Q: The target is a hemerythrin-like domain-containing protein from Rhizobium giardinii.

Target sequence: MHERKLTLCSTLEDIADSLPERVERLTCLTVASALLPLLHHAHHLEETIIFPAYDALPDATKAAGTTQRLRIEHVEDECFADELTEILFKIGREGEVANAEMFGFMLRGFFEGTRRHIAFESEHIAPIVRAAFAKAPHEI

Starting minibinder: MQRRVLERFVERNPDDDPVVRAERIVLEALVEMEDRGDGDSEDYRFLLDLRRDSPEFRRFLRN

The two are predicted to dock like this:
Amino acid sequence: MHERKLTLCSTLEDIADSLPERVERLTCLTVASALLPLLHHAHHLEETIIFPAYDALPDATKAAGTTQRLRIEHVEDECFADELTEILFKIGREGEVANAEMFGFMLRGFFEGTRRHIAFESEHIAPIVRAAFAKAPHEI
Amino acid sequence: MQRRVLERFVERNPDDDPVVRAERIVLEALVEMEDRGDGDSEDYRFLLDLRRDSPEFRRFLRN
Repeated sequence: MHERKLTLCSTLEDIADSLPERVERLTCLTVASALLPLLHHAHHLEETIIFPAYDALPDATKAAGTTQRLRIEHVEDECFADELTEILFKIGREGEVANAEMFGFMLRGFFEGTRRHIAFESEHIAPIVRAAFAKAPHEI
Repeated sequence: MQRRVLERFVERNPDDDPVVRAERIVLEALVEMEDRGDGDSEDYRFLLDLRRDSPEFRRFLRN
């Protein structure tokens, strides 16, 4: 899930770097079709499996309020992705970028935020869950 | 495959310990994914990796 999100971030960065005159319409259509489905899928897995497992752990092994913050970020990122998707579809169908500077800023805000979100989960959520499972009550 | 692991885990670990409860959440998800044919997915591998150092997972690999 993280690898696919990071690949989309790289594609979004390429789009941002191509604005306004070098933008590839097919790339915009492809990303526009994939972005929200990927986020919904990844966020659903995290919110129904990973975050509940983390939240079940003893308070001494985790930081309070961490998954609540991440759930809020998921909502914000999905809203942001919805706006990007509309613009990407329009570029892909019409071939013109109405406000390239603003769109480039939106793209960079999104993929940089997504990279930070993924880094946090990889450094602070998954390792804590994994370490807790390594200490299971008995071995024999 | 994961269903058998889950059955053994439940028998050996009563559901009154927070860590056991957390690991059971992950195991139940793995069973559900296997049942629907997602046993080769990136998500399945990610969830398996969370358990890579679990004693119950290591015992399963040895047998």

All structures and binding outcomes here are a computer model's predictions, not measurements.

What does the binder edit L47K do?

A: Computed binding goes down sharply. In helix 3, Leu47 rests against the target's Ile49, and with lysine the model cannot place the binder reliably. A charge probably suits this hydrophobic spot poorly.

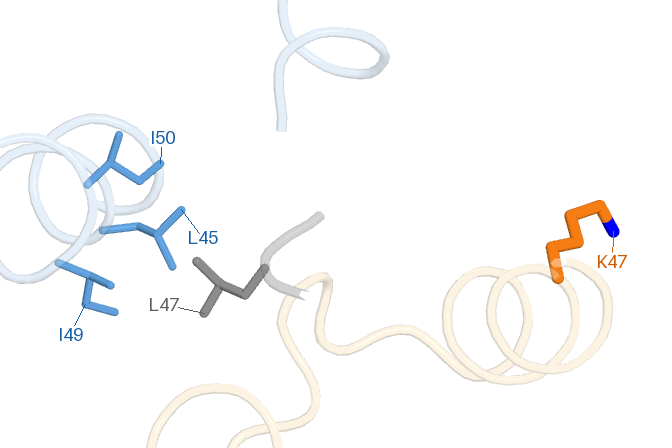
L47K overlaid on the parent's pose near target Leu45, Ile49 and Ile50, with the old side chain gray, the new orange and target residues blue. Here and below, any dashes link polar atoms that lie close in one sampled model; the text goes by what most predictions agree on, which may be fewer bonds.

Q: What about E42R with D53P?

A: Predicted affinity falls steeply. Binder Glu42 hydrogen-bonds to the backbone of target Met1, and Asp53, in a binder loop, touches target Ala134. The variant has no dependable pose, leaving the responsible edit unclear.

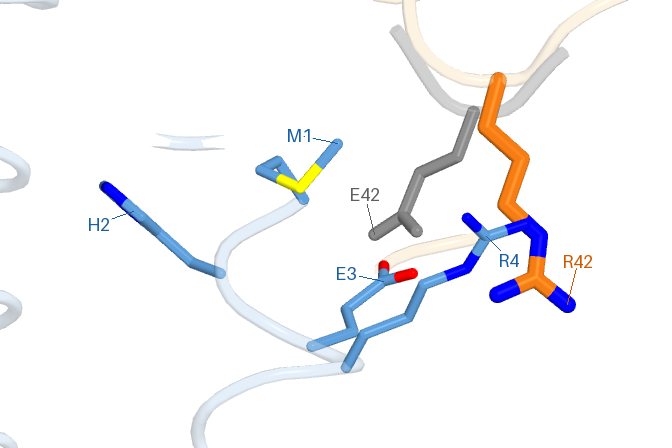
E42R beside target Met1, Glu3 and Arg4.

Q: And A22S with R51L?

A: Computed binding goes up, and this variant becomes the parent for further edits. In helix 2, Ser22 keeps alanine's contacts with target Ala53, Leu57 and Phe133 and adds a hydrogen bond to Ala53's backbone. In helix 3, Leu51 meets Phe133 as arginine did, but without a charge. Binder Phe46 and Leu50 gain target Ala126 and Phe133 respectively, while binder Arg52 stops packing against target Arg130. Either edit could be responsible.

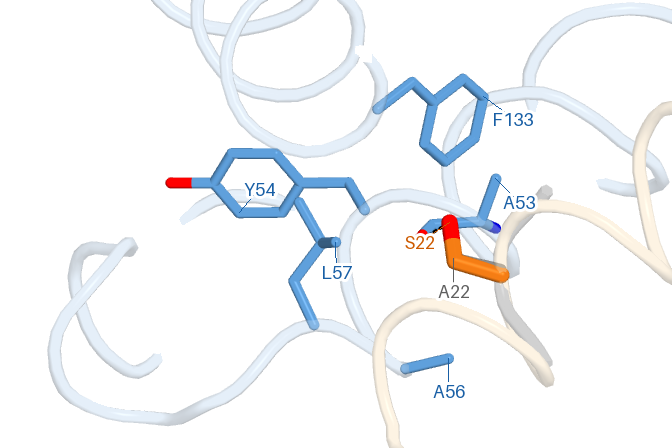
A22S among target Ala53, Leu57 and Phe133.

Q: How does E23Q fare?

A: It is expected to reduce affinity. Glutamate and glutamine both lie against target Phe133 from helix 2, so the contacts don't explain the cost of removing the charge.

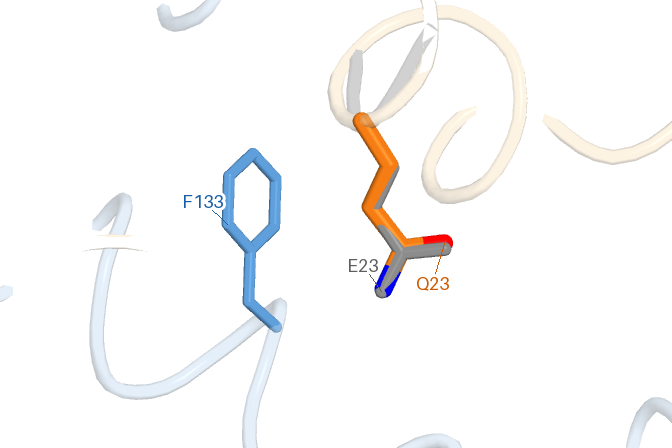
E23Q next to target Phe133.

Q: What happens with P18Y and D43E?

A: Predicted affinity falls. In helix 2, Pro18 touches target Leu57 and Pro58, whereas tyrosine keeps only Pro58. In helix 3, Glu43 preserves aspartate's salt bridge to target Arg4, hydrogen bond to His41 and contact with Leu45, adding packing against His41. Binder Ile25 loses target Ile49, so the larger side chains may shift the fit.

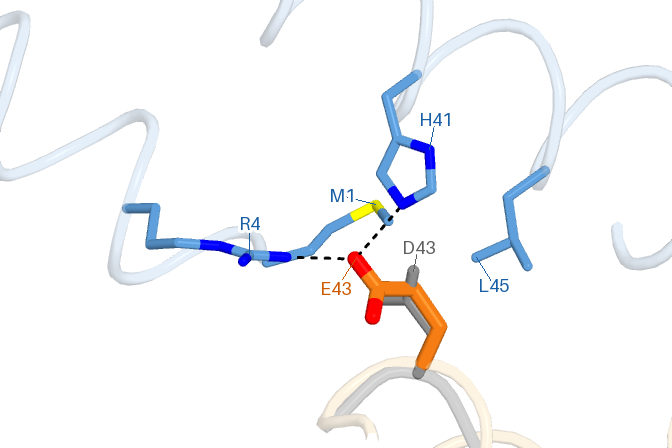
D43E with target Arg4, His41 and Leu45.

Q: And F46W together with P55M?

A: This variant is much less likely to bind, by the model, and finds no convincing pose. The parent's Phe46 sits against target Ile50 and Ala126, and its Pro55, starting helix 4, against target Ala134 and Ala136. Tryptophan may be too bulky, but losing proline could suffice.

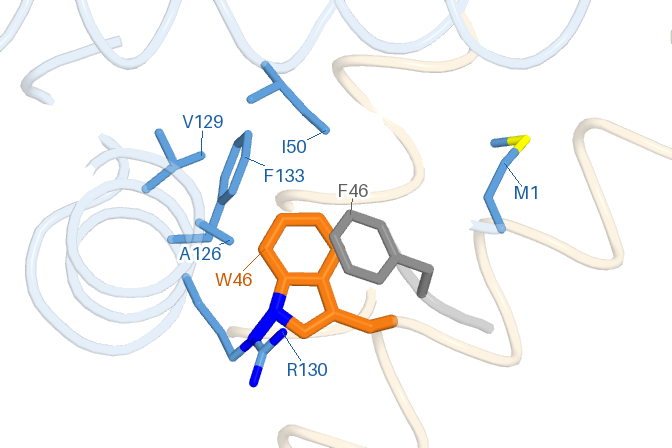
F46W near target Ile50, Ala126 and Val129.

Q: What if D43E is paired with L50I?

A: Computed binding drops a long way. Glu43 retains aspartate's partners. In helix 3, Ile50 keeps leucine's contacts with target Val129, Arg130 and Phe133 but loses Ala126, and binder Ile25 again loses target Ile49. Branching nearer the backbone may fit poorly, though L50I isn't isolated here.

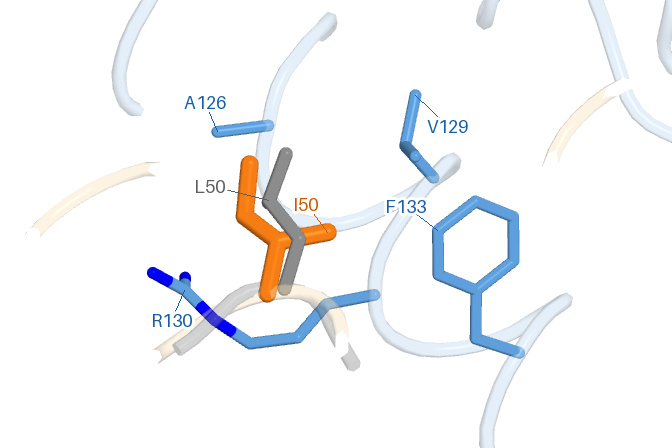
L50I facing target Ala126, Val129, Arg130 and Phe133.

Q: What does F60A do?

A: It is expected to enhance affinity and joins the parent. Neither residue at this helix 4 position touches the target steadily. Binder Ile25 loses target Ile49, and binder Glu42 loses a salt bridge to target Arg4, so the contacts leave the gain unexplained.

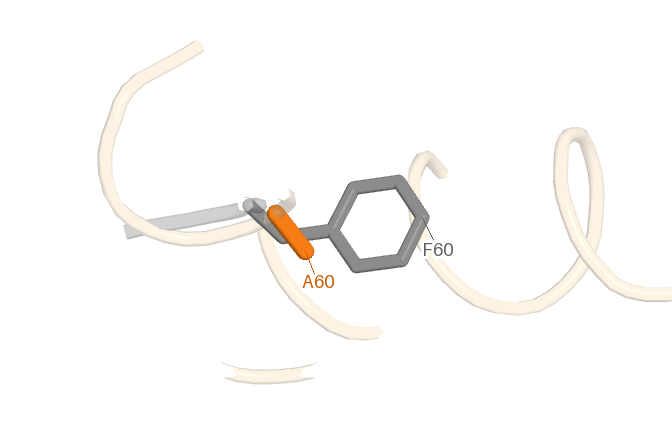
F60A, with no target residue close enough to draw.

Q: And N13Y?

A: It is predicted to be harmless but no help, so the parent stays. Neither asparagine nor tyrosine makes lasting target contact from this loop.

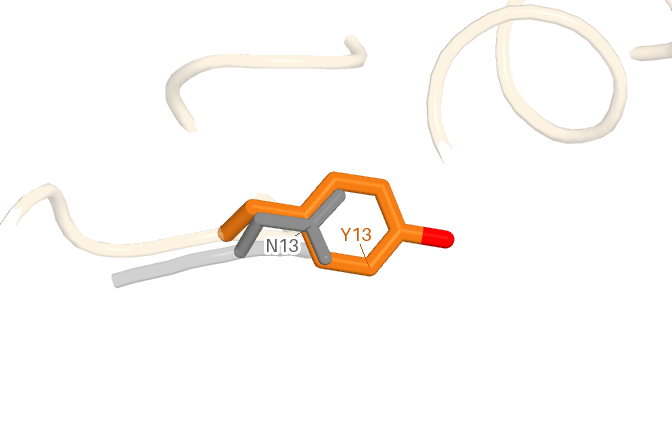
N13Y, with no target residue within drawing range.

Q: How about P55W?

A: Predicted affinity falls. Proline touches target Ala134 and Lys135, while tryptophan reaches Ala136 and Pro137 instead, and binder Glu42 regains its bridge to target Arg4. Proline's compact, rigid ring may suit the start of this helix better.

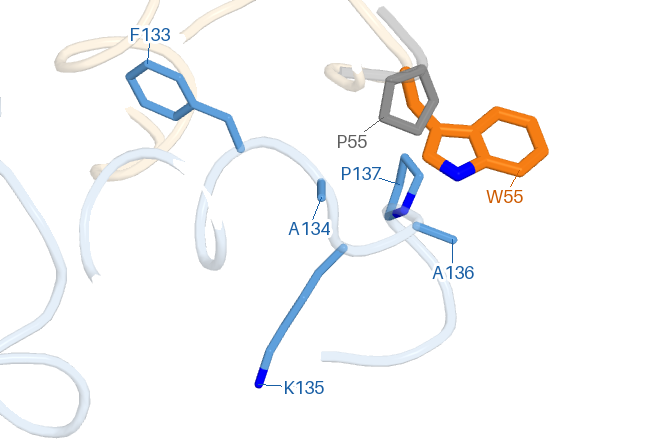
P55W alongside target Ala134, Lys135, Ala136 and Pro137.

Q: What comes of S22P with E42D?

A: The pair is predicted to be very harmful. Pro22 adds contact with target Ala56 but lacks serine's hydrogen bond to target Ala53. Asp42 forms a salt bridge with target Arg4, where glutamate only grazed Met1. Binder Pro18 and Val19 lose target Pro58, and binder Leu50 loses target Val129. Proline plausibly distorts helix 2, although the edits can't be separated.

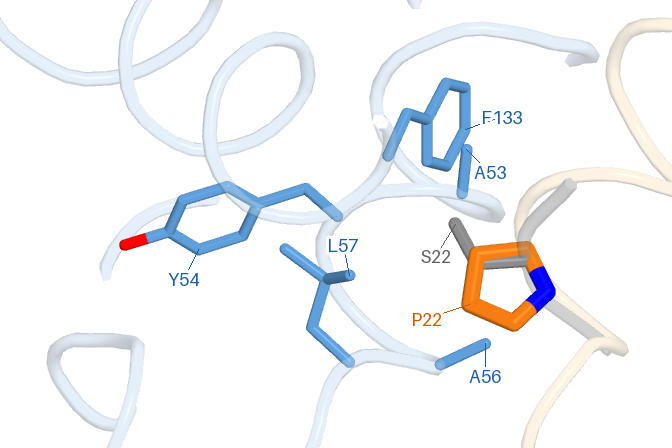
S22P near target Ala53, Ala56, Leu57 and Phe133.

Q: And L51P with P55R?

A: Computed binding goes down heavily. Pro51 hardly reaches target Phe133, leucine's partner, and Arg55 trades proline's packing for a place near the target's similarly charged Arg130. Binder Leu50 and Ser54 lose target Val129 and Phe133 respectively. Both helix disruption and repulsion may contribute.

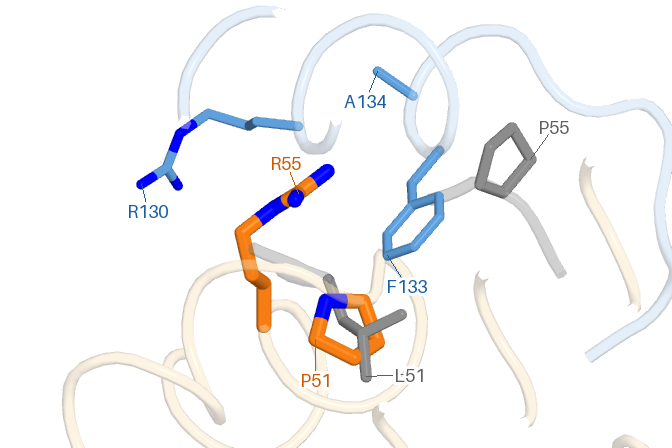
L51P and P55R near target Arg130, Phe133 and Ala134, with the parent overlaid on the variant's pose.

Q: What about E23V plus L47W?

A: Predicted affinity falls sharply. Val23 still meets target Phe133, and Trp47 touches target Ile50 as well as Ile49. However, binder Phe46 loses Ile50, and binder Pro55 loses target Ala134. The large ring may displace its neighbour, and valine's weak preference for helices could also matter.

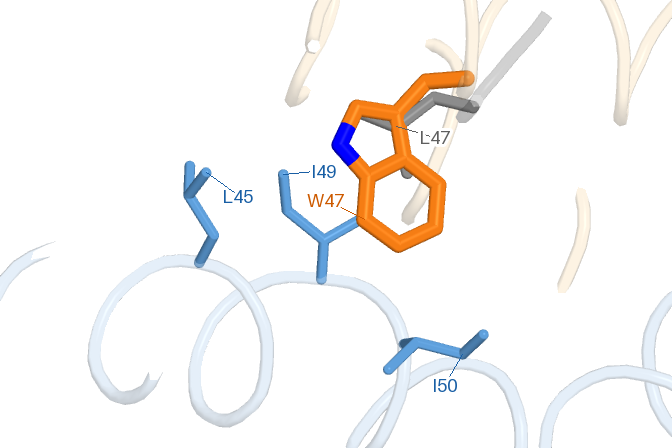
L47W by target Leu45, Ile49 and Ile50.

Q: What does P55M do alone?

A: By the model, the variant is far less likely to bind. Proline's contacts with target Ala134 and Lys135 give way to an uncertain pose. This suggests that P55M could account for the earlier drop without F46W.

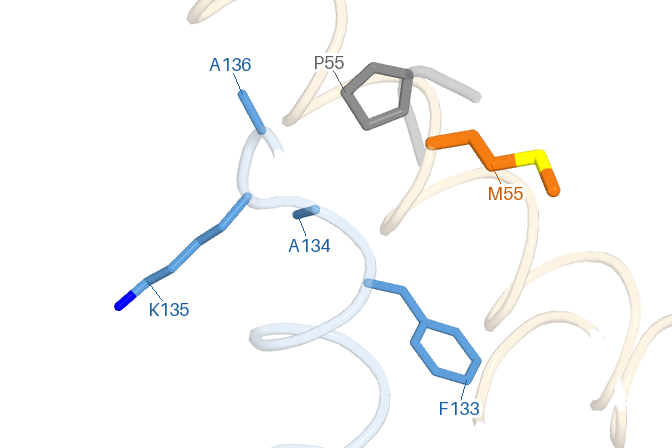
P55M overlaid on the parent's pose near target Ala134, Lys135 and Ala136.

Q: And P18F with I25V?

A: They are expected to reduce affinity greatly. Phe18 keeps target Pro58 and adds Leu57. In helix 2, Ile25 nestles against target Pro52 and Ala53, which the shorter valine merely brushes. Lost reach may matter, but so may replacing Pro18.

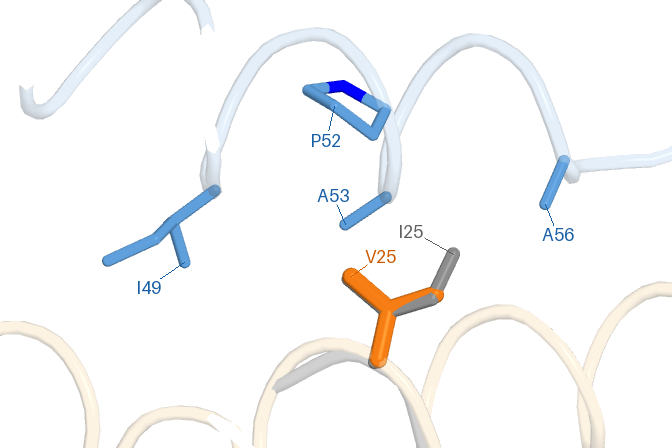
I25V opposite target Ile49, Pro52 and Ala53.

Q: How does E23Q fare with E56M?

A: Predicted affinity rises, and both edits enter the parent. Gln23 keeps the contact with target Phe133. In helix 4, Glu56 only skims target Pro137, whereas methionine packs against its nonpolar ring. Since E23Q alone lowers computed binding in an earlier parent, E56M is the likelier source of the gain.

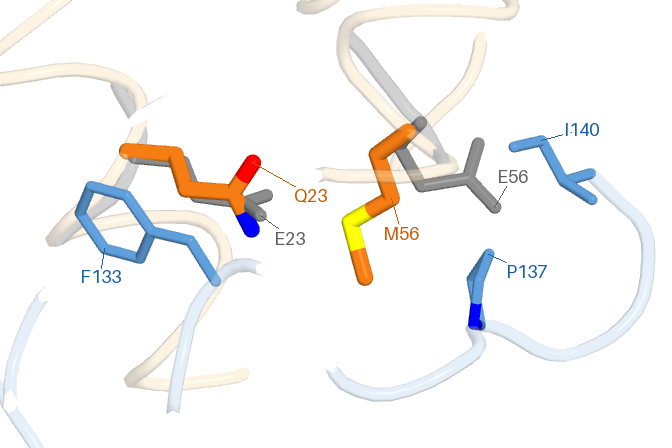
E56M and E23Q with target Phe133, Pro137 and Ile140.

Q: What about L51M with R59N?

A: Computed binding is about level, and the parent is retained. Methionine covers target Phe133 as leucine does, while Asn59 in helix 4 gives up arginine's contact with target Ile140, which appears dispensable in this pairing.

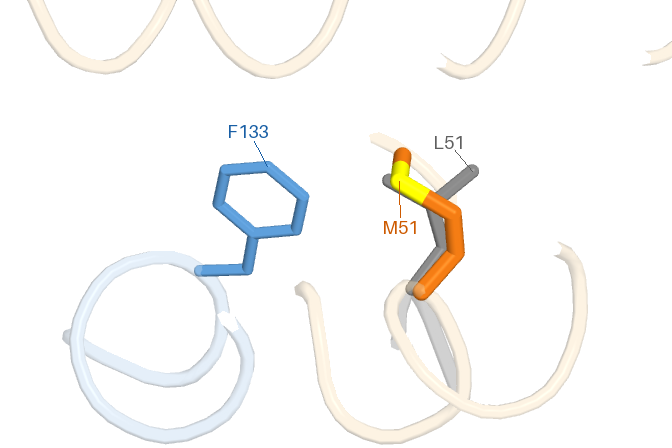
L51M beside target Phe133.

Q: Which design is best overall?

A: The one carrying A22S, E23Q, R51L, E56M and F60A. Its predicted affinity is far above the starting design's, and the model is confident of its interface.

Final sequence: MQRRVLERFVERNPDDDPVVRSQRIVLEALVEMEDRGDGDSEDYRFLLDLLRDSPMFRRALRN

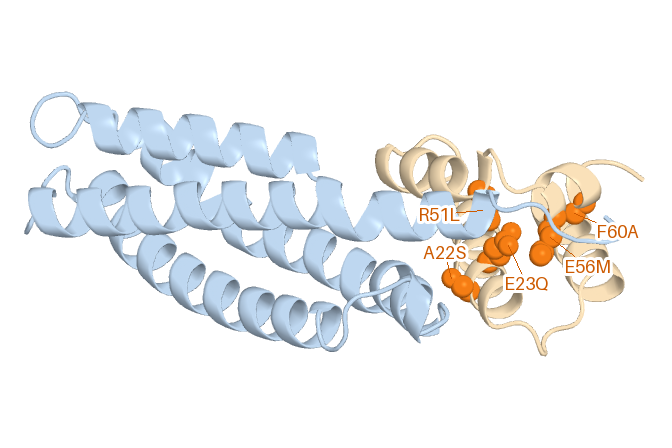
The final complex, with the target pale blue, the binder pale orange and side chains that differ from the start as orange spheres.

Q: What does this target want from a binder?

A: The predictions favor a closely fitted, largely hydrophobic face. Binder Ser22, Gln23, Val26, Leu50, Leu51 and Ser54 surround target Phe133, with methionine apparently acceptable at 51. Binder Ile25, Ala29, Phe46 and Leu47 cover the patch around target Ile49 and Ile50, while binder Pro18 and Val19 meet target Pro58. In helix 4, the model prefers proline at 55, probably a nonpolar side chain at 56, and alanine over phenylalanine at 60.

Polar contacts complete the fit. Binder Ser22, Glu42 and Asp43 hydrogen-bond to target Ala53, Met1 and His41 respectively, and binder Asp49 forms a salt bridge with target Arg130.

The predictions argue most directly against lysine at binder position 47 and against replacing Pro55 with tryptophan or methionine. Paired edits also caution, less certainly, against proline at 22 or 51, larger aromatics at 18 or 47, a longer acid at 43, and shortening or rebranching Ile25 and Leu50.